# Changes to a nanobody directed at the FliG C-terminal domain

The target is a bacterial protein containing the C-terminal domain of the flagellar motor switch protein FliG.

Target sequence: MTRVEESNSMTGNDASHEPEPASKAVVVVKVFDDLAKVDDEFLRQLSTRVHLIDLAYAFGYGDAALRDRLMSIVRPGLAEQMRSAIAMAKVSNERYPVDETVRTSRARVMDIAKRVLGDQV

Starting nanobody, numbered sequentially along the chain: QVQLVESGGGLVQAGGSLRLSCAASGSIFSLYVVGWYRQAPGKQRDFLAVIREGDITDYADSVKGRFTISRDNAKNTAYLQMNSLKVEDTAVYYCAAIPRENLYRMYWGQGTQVTVSS

Structure prediction before any mutation:
Amino acid sequence: MTRVEESNSMTGNDASHEPEPASKAVVVVKVFDDLAKVDDEFLRQLSTRVHLIDLAYAFGYGDAALRDRLMSIVRPGLAEQMRSAIAMAKVSNERYPVDETVRTSRARVMDIAKRVLGDQV
Amino acid sequence: QVQLVESGGGLVQAGGSLRLSCAASGSIFSLYVVGWYRQAPGKQRDFLAVIREGDITDYADSVKGRFTISRDNAKNTAYLQMNSLKVEDTAVYYCAAIPRENLYRMYWGQGTQVTVSS
């Protein structure tokens, strides 16, 4: 189920409060931090389509709440793999600029997130 | 039918050395990232060392300077040279790899026991 853009008034006719589904709202995913706003099913689908190393760099740094949420909703096998890969990714290396790697991995995650959003109806 | 097999574990005196091997078999033709982990009884699995593309290596602080990870791509094998071993290093040691053929999954070996006696 795809979340609705929070700022998106396309939701302009969401009056019914009506409705049941708290919102057929569509979440706008423009930057990595917007992933904190998507629903669990979106995150779960995303996690299966991203290379493991990119998951580790993108989610292993920065917002611990988003990382912990993702770890709690994926299948236990993937959660274990992510935990191990995150430990691997967090080891600093003087010759390797971690910040650039994180940005690159997050860009790949966002490209996939936009495709997942575009595939959902 | 991808398998990683660790070997080289055993009993060693404190201060001694061991070299662990991690050989890939099956359809893995290229190891992209290889890591070593260990797990002592009753404890969580700890990360130890990684070797990445370009043979760039990193180590957990607890083993830095004592352990060296390396690999031989022609043999599809990674190694962990462990020197100055301490009783605290006693654990089952696991290798894990992300093969270039499947970047969505980390594959694990069955583990090899290392016991360091004082």
């Amino acid at each position: 189920m795809t979340r609705v853009e929070e700022s998106n008034s396309m939701t302009g006719n969401d009056a019914s409060h009506e409705p049941e589904p708290a919102s057929k709202a569509v979440v706008v995913v423009k930057v990595f931090d917007d992933l904190a706003k998507v629903d669990d099913e979106f995150l779960r689908q995303l996690s299966t389509r991203v290379h493991l190393i990119d998951l580790a760099y993108a989610f292993g740094y920065g917002d611990a709440a988003l990382r912990d949420r993702l770890m709690s909703i994926v299948r236990p096998g993937l959660a274990e793999q992510m935990r191990s890969a995150i430990a691997m990714a967090k080891v600093s290396n003087e010759r390797y600029p971690v910040d650039e790697t994180v940005r690159t991995s997050r860009a790949r995650v966002m490209d996939i997130a936009k495709r997942v959003l575009g595939d959902q109806v | 039918q991808v398998q990683l097999v660790e070997s080289g574990g055993g009993l060693v005196q404190a201060g001694g050395s061991l070299r662990l091997s991690c050989a890939a078999s099956g359809s893995i033709f290229s190891l992209y990232v290889v890591g070593w982990y260990r797990q002592a009884p009753g404890k969580q699995r700890d990360f130890l060392a990684v070797i990445r593309e370009g043979d760039i290596t990193d180590y957990a602080d607890s083993v830095k300077g004592r352990f060296t990870i390396s690999r031989d791509n022609a043999k599809n094998t990674a190694y962990l040279q462990m020197n100055s071993l301490k009783v605290e290093d006693t654990a089952v040691y696991y290798c894990a790899a992300i093969p270039r053929e499947n970047l969505y999954r980390m594959y694990w070996g069955q583990g090899t026991q290392v016991t360091v006696s004082s």

All structures and binding outcomes here are computed predictions, not measurements.

## Mutant 1: positions 59 and 104

With arginine in place of Tyr59 and histidine in place of Tyr104, the mutant looks like a worse predicted binder than the baseline, which is initially the starting nanobody. In CDR3, Tyr104 lies against target Arg49, Val50 and His51, hydrogen-bonding to the last. Histidine instead bonds to the target backbone at Ser47 and Val50, and the whole nanobody shifts, pulling framework residues away from target Ser84 and Ala87. Position 59 stays peripheral, but neither change can be blamed alone.

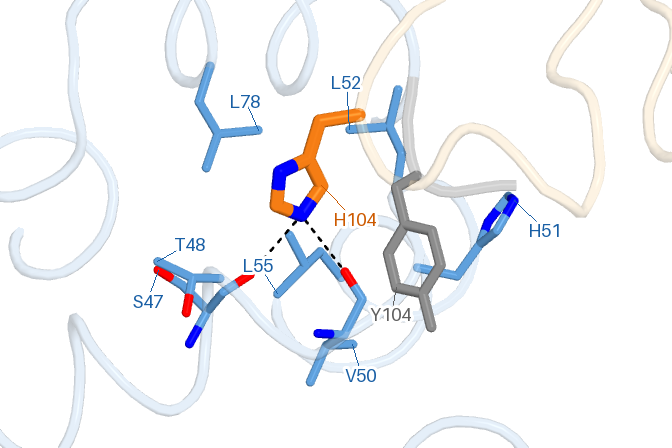
Histidine in place of Tyr104 near target Ser47, Val50 and His51, with the old side chain gray, the new one orange and target residues blue. Each close-up shows one of several predicted models, with close polar atoms joined by dashes; the text goes by what most predictions agree on, which may be fewer bonds.

## Mutant 2: positions 98 and 103

With tyrosine in place of Ile98 and glycine in place of Leu103, affinity will probably fall sharply. In the baseline, these CDR3 residues rest against target Leu52 and His51 respectively, and Leu103 forms a backbone hydrogen bond with Leu52. The mutant cannot be placed reliably. Added bulk, a more flexible loop or both could be responsible.

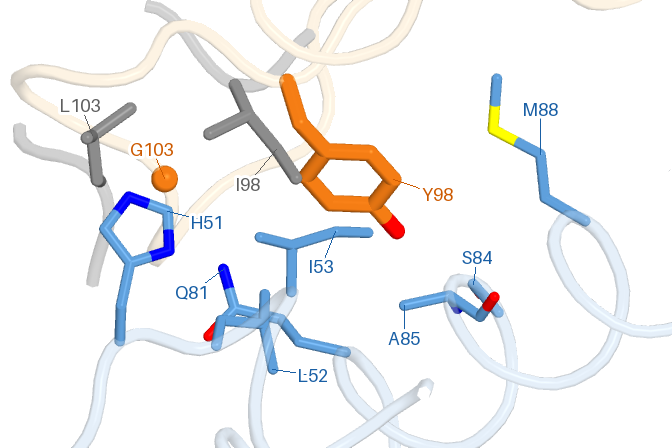
Tyrosine in place of Ile98 and glycine in place of Leu103, near target His51, Leu52 and Ile53.

## Mutant 3: position 52

The verdict on asparagine in place of Arg52 is much poorer predicted binding. This CDR2 arginine hydrogen-bonds to target Tyr57, and without it the model finds no convincing binding arrangement. Asparagine can also donate hydrogen bonds, but may lack the necessary reach or charge.

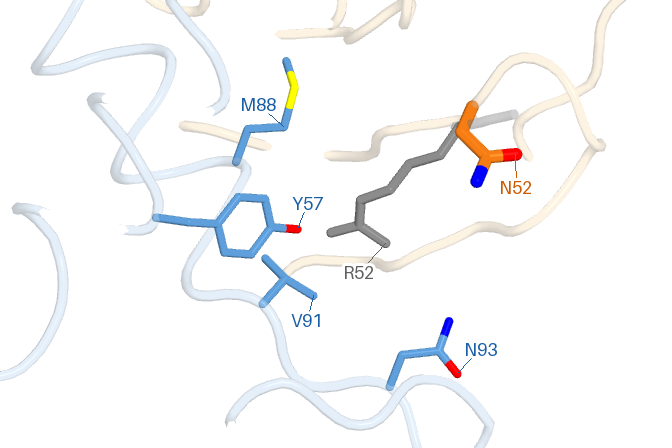
Asparagine in place of Arg52, laid onto the baseline pose near target Tyr57, Met88, Val91 and Asn93.

## Mutant 4: position 105

Applied to the baseline, glycine in place of Arg105 is predicted to disfavor binding. The arginine only grazes target Leu52 and Gln81, so little is lost directly. Contacts rearrange elsewhere, however: binder Val33 leaves target Met88 for Ile53, and binder Tyr104 leaves target Arg49. The arginine may help position CDR3.

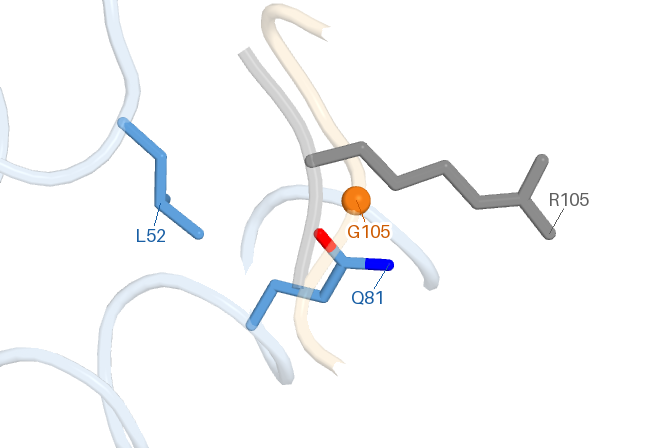
Glycine in place of Arg105, beside target Leu52 and Gln81.

## Mutant 5: position 103

Isoleucine in place of Leu103 yields a far looser predicted binder, with no dependable pose. The two residues are alike in size and hydrophobicity, but isoleucine branches closer to the main chain. That could disturb the loop shape that lets Leu103 touch target His51 and pair with the backbone of target Leu52.

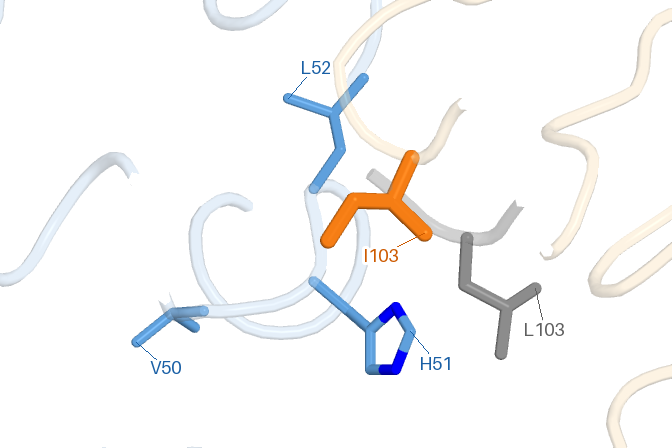
Isoleucine in place of Leu103, near target Val50, His51 and Leu52.

## Mutant 6: positions 53 and 56

With proline in place of Glu53 and threonine in place of Ile56, predicted affinity moves upward. Position 53 has no lasting target contact before or after, and threonine gives up the isoleucine's faint touch on target Asn93 and Tyr96. The contacts do not explain the gain, though proline might stiffen CDR2. Both changes enter the baseline.

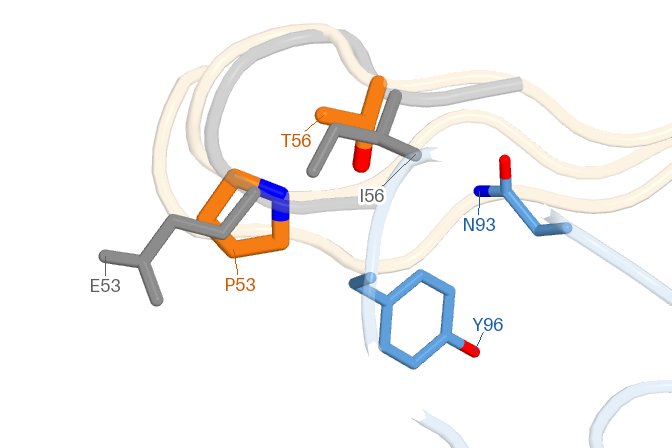
Proline in place of Glu53 and threonine in place of Ile56, with target Asn93 and Tyr96.

## Mutant 7: positions 31 and 52

With lysine in place of Leu31 and asparagine in place of Arg52, the mutant looks like a much worse predicted binder than the baseline. Leu31 in CDR1 has no regular partner on the target, whereas Arg52 now leans on target Tyr96. No reliable pose emerges. The asparagine alone had this effect earlier, so little can be concluded about the lysine.

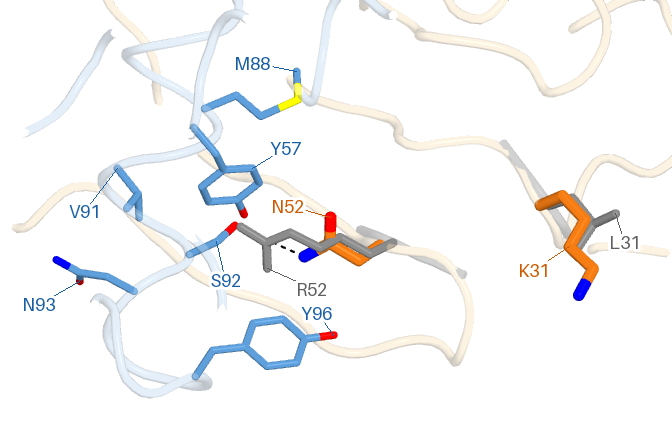
Lysine in place of Leu31 and asparagine in place of Arg52, with target Tyr57, Ser92 and Tyr96.

## Mutant 8: position 33

With tryptophan in place of Val33, affinity will probably increase. The small CDR1 valine reaches only target Met88, while the broad indole ring also covers target Ile53 and Tyr57. Fuller burial of this largely hydrophobic patch is the likely benefit. Nearby, binder Asp58 trades its hydrogen bond with target Asn93 for one with the Ser92 backbone. The tryptophan joins the baseline.

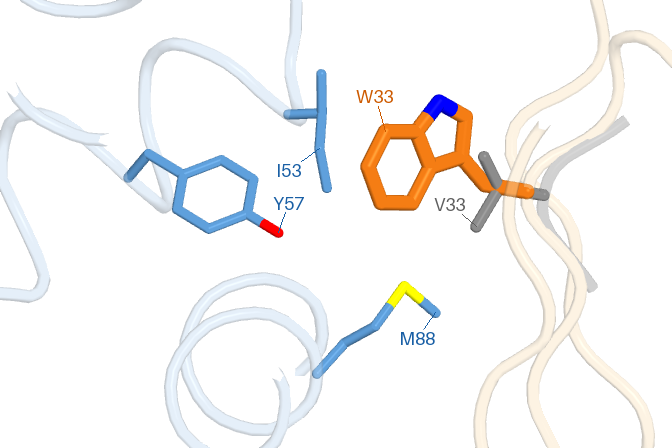
Tryptophan in place of Val33, against target Ile53, Tyr57 and Met88.

## Mutant 9: position 34

For methionine in place of Val34, the prediction is poorer binding. Neither side chain engages the target, so the effect is presumably indirect, perhaps through the nanobody's core. CDR3 gains backbone hydrogen bonds to target His51, but binder Tyr104 loses target Arg49 and Val50, and binder Arg100 approaches the like charge of target Arg108.

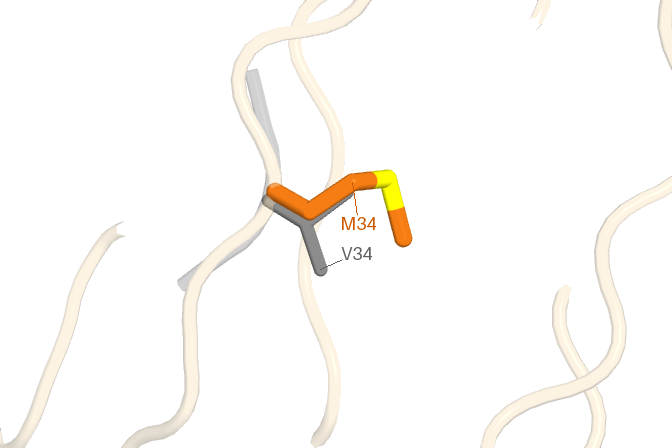
Methionine in place of Val34, with no target residue near enough to draw.

## Mutant 10: position 33

Applied to the baseline, phenylalanine in place of Trp33 disfavors binding in the model. The smaller ring keeps target Ile53 and Met88 but falls short of Tyr57, and binder Met106 loses contact with target Ala85. An aromatic ring alone seems insufficient, and the size of the indole probably matters.

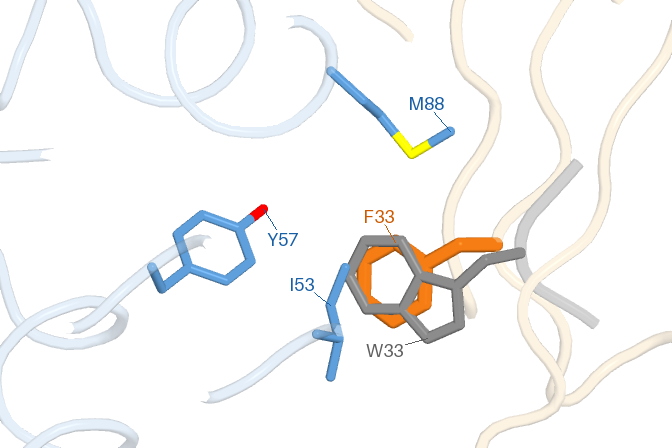
Phenylalanine in place of Trp33, with target Ile53, Tyr57 and Met88.

## Mutant 11: position 52

Methionine in place of Arg52 is expected to yield a far looser binder. The arginine lies against target Ser92 in this baseline, whereas methionine merely brushes target Tyr57, and binder Asp58 loses its bond to the Ser92 backbone. Since neither a long nonpolar side chain nor a short polar one substitutes, the site probably needs reach combined with a charged, hydrogen-bonding tip.

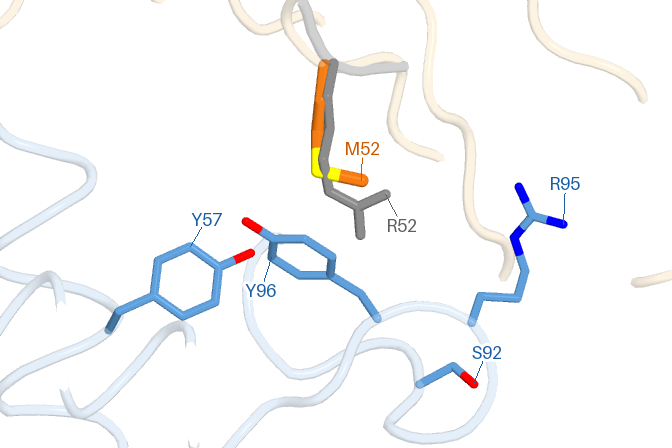
Methionine in place of Arg52, near target Tyr57, Ser92 and Tyr96.

## Mutant 12: position 99

With asparagine in place of Pro99, computed affinity moves upward. The asparagine only skims target His51 and Ile53, but removing the proline ring may let CDR3 settle differently. Binder Leu103 lets go of target His51 and Leu52, Tyr104 takes over the backbone pairing with Leu52, and the Arg100 backbone bonds to His51. Outside the loop, Trp33 gains a hydrogen bond to target Tyr57, and Asp58 returns to target Asn93. This mutant becomes the baseline.

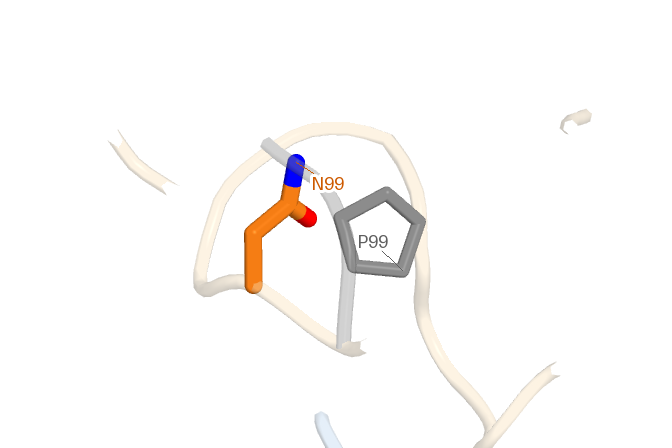
Asparagine in place of Pro99, with the old binder laid onto the new pose and no target residue near enough to draw.

## Mutant 13: position 105

With glycine in place of Arg105, now in the rearranged loop, the mutant looks like a worse predicted binder than the baseline. Here the arginine hydrogen-bonds to the backbone of target Ser47 and Val50 and lies along target Leu52 and Leu78. Glycine can do neither, and binder Glu101 and Tyr104 also lose contacts with target His51. The arginine appears to anchor its neighbors.

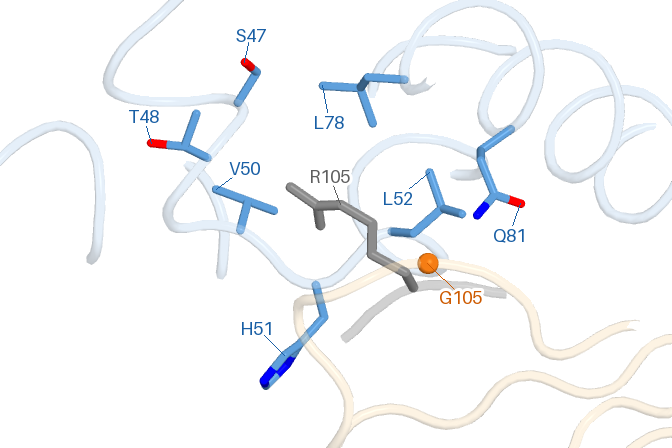
Glycine in place of Arg105, near target Ser47, Val50, Leu52 and Leu78.

## Mutant 14: position 58

With threonine in place of Asp58, affinity will probably drop steeply. This CDR2 aspartate nestles against the target loop of Val91, Ser92 and Asn93, hydrogen-bonding to Asn93. The mutant's position on the target is uncertain, which suggests that a neutral, branched side chain cannot stand in for the carboxylate.

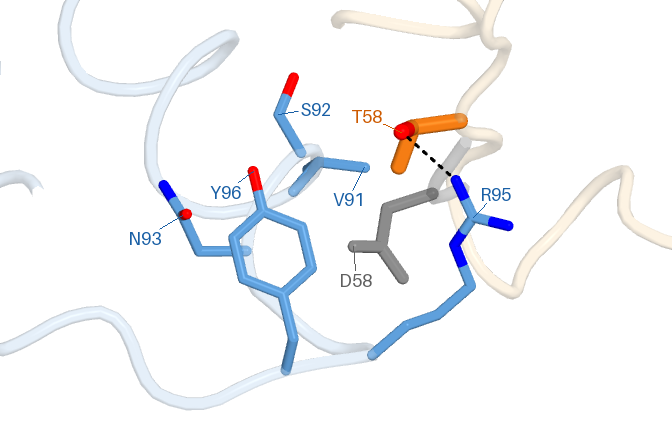
Threonine in place of Asp58, beside target Val91, Ser92 and Asn93.

## Mutant 15: position 59

The verdict on histidine in place of Tyr59 is essentially unchanged predicted binding. Either residue makes only glancing contact with target Val91, as befits a position on the rim. A backbone hydrogen bond from binder Arg100 to target Arg108 disappears at no evident cost. The baseline keeps its tyrosine.

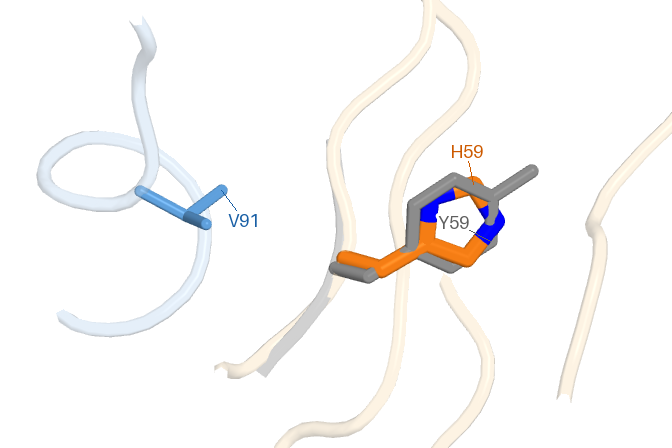
Histidine in place of Tyr59, near target Val91.

## Mutant 16: position 56

Applied to the baseline, valine in place of Thr56 is predicted to be roughly neutral. Exchanging a hydroxyl for a methyl group firms up a light contact with target Tyr96, but apparently buries too little surface to matter. Threonine stays.

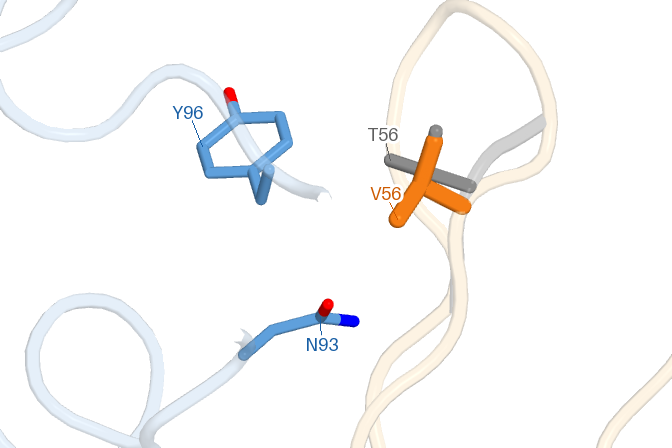
Valine in place of Thr56, near target Asn93 and Tyr96.

## Mutant 17: position 105

Leucine in place of Arg105 yields a looser binder in the model. Its side chain cannot hydrogen-bond to the target backbone at Ser47 and Val50, and it only grazes target Leu52 and Gln81. Farther away, binder Phe47 and Arg52 lose contacts with target Val91. Hydrophobic bulk does not appear to replace the arginine's long, polar reach.

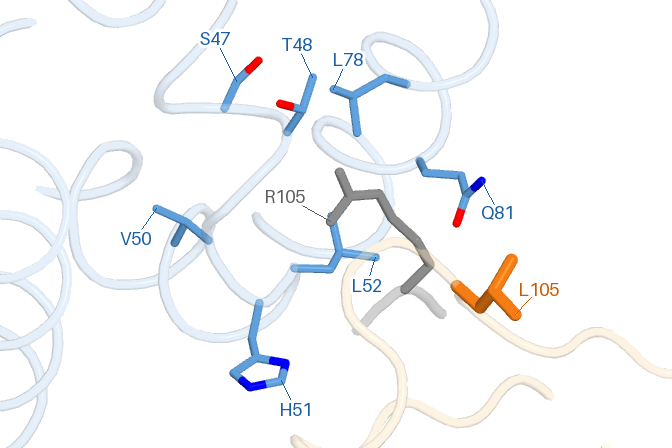
Leucine in place of Arg105, near target Ser47, Val50, Leu52 and Gln81.

## Mutant 18: positions 52 and 101

With serine in place of Arg52 and leucine in place of Glu101, predicted affinity moves far downward, and no trustworthy pose remains. In the baseline, Arg52 bonds to the backbone of target Val91 and rests on target Tyr96. Glu101 bonds to target His51 through its main chain, which leucine could in principle also do. Earlier mutants make the missing arginine the likelier cause, although the changes are not separated here.

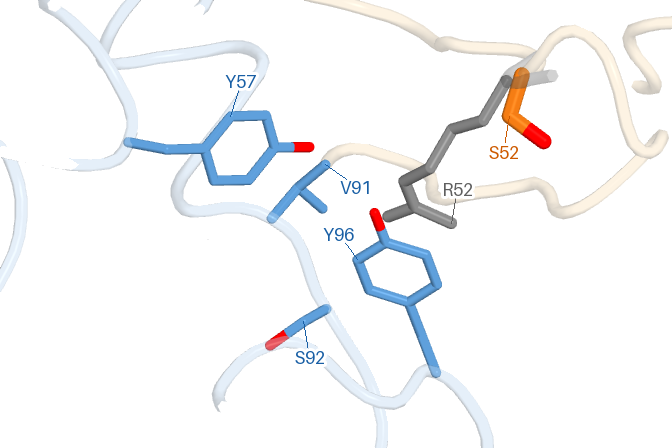
Serine in place of Arg52, laid onto the baseline pose near target Tyr57, Val91, Ser92 and Tyr96.

## Mutant 19: positions 33 and 105

With methionine in place of Trp33 and threonine in place of Arg105, the mutant looks like a worse predicted binder than the baseline. Methionine still covers target Ile53, Tyr57 and Met88, but lacks the indole's hydrogen bond to Tyr57. Threonine loses the bonds to the target backbone at Ser47 and Val50, and binder Tyr104 no longer pairs with target Leu52. Either change could contribute.

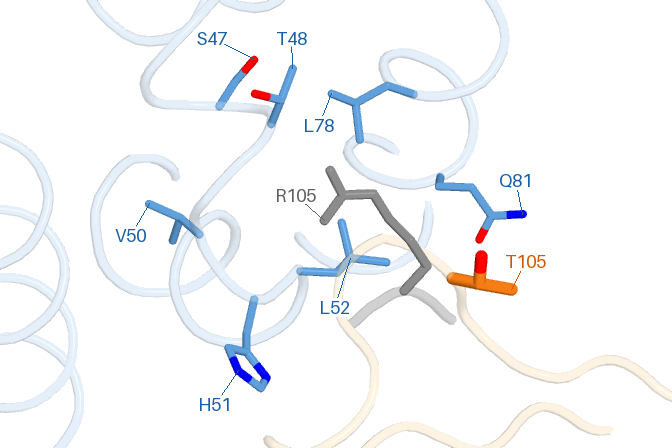
Threonine in place of Arg105, near target Ser47, Val50, Leu52 and Leu78.

## The best design and what the target favors

The best design is mutant 12, which carries Trp33, Pro53, Thr56 and Asn99. It has a confidently modelled interface and is predicted to bind far better than the starting nanobody.

Final sequence: QVQLVESGGGLVQAGGSLRLSCAASGSIFSLYWVGWYRQAPGKQRDFLAVIRPGDTTDYADSVKGRFTISRDNAKNTAYLQMNSLKVEDTAVYYCAAINRENLYRMYWGQGTQVTVSS

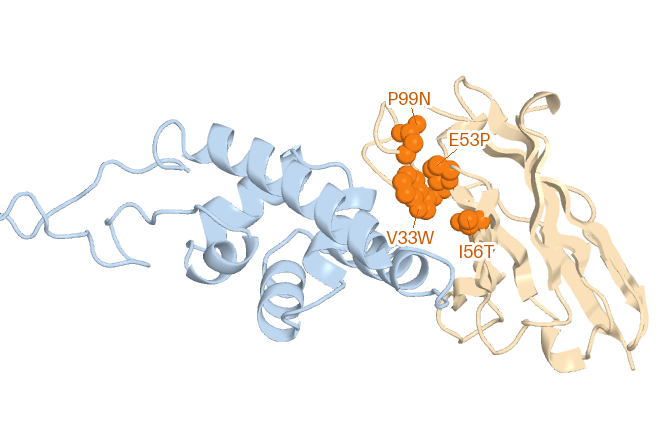
The final complex, with the target pale blue, the binder pale orange and side chains that differ from the start as orange spheres.

The predictions favor a large side chain that can donate a hydrogen bond, namely tryptophan, at binder position 33, where it spans target Ile53, Tyr57 and Met88. Binder Tyr37, Phe47, Val50, Met106 and Trp108 complete the cover over the target helix from Ser84 to Met88, although none was varied.

Around the target loop from Val91 to Tyr96, the predictions favor arginine at binder position 52 and aspartate at 58. Every mutant lacking either is expected to bind much more weakly, while positions 56 and 59 on the rim tolerate conservative changes.

In CDR3, they favor asparagine over proline at 99, with main-chain hydrogen bonds to target His51 and Leu52 and a salt bridge from binder Arg100 to target Asp54. Arginine is preferred at binder position 105, where it reaches the target backbone at Ser47 and Val50.

The changes to avoid, on these predictions, are smaller residues at binder position 33, short or uncharged ones at 52 and 105, and threonine at 58. Even modest changes such as isoleucine at 103 or methionine at 34 deserve caution, since they may disturb how the loops meet the target.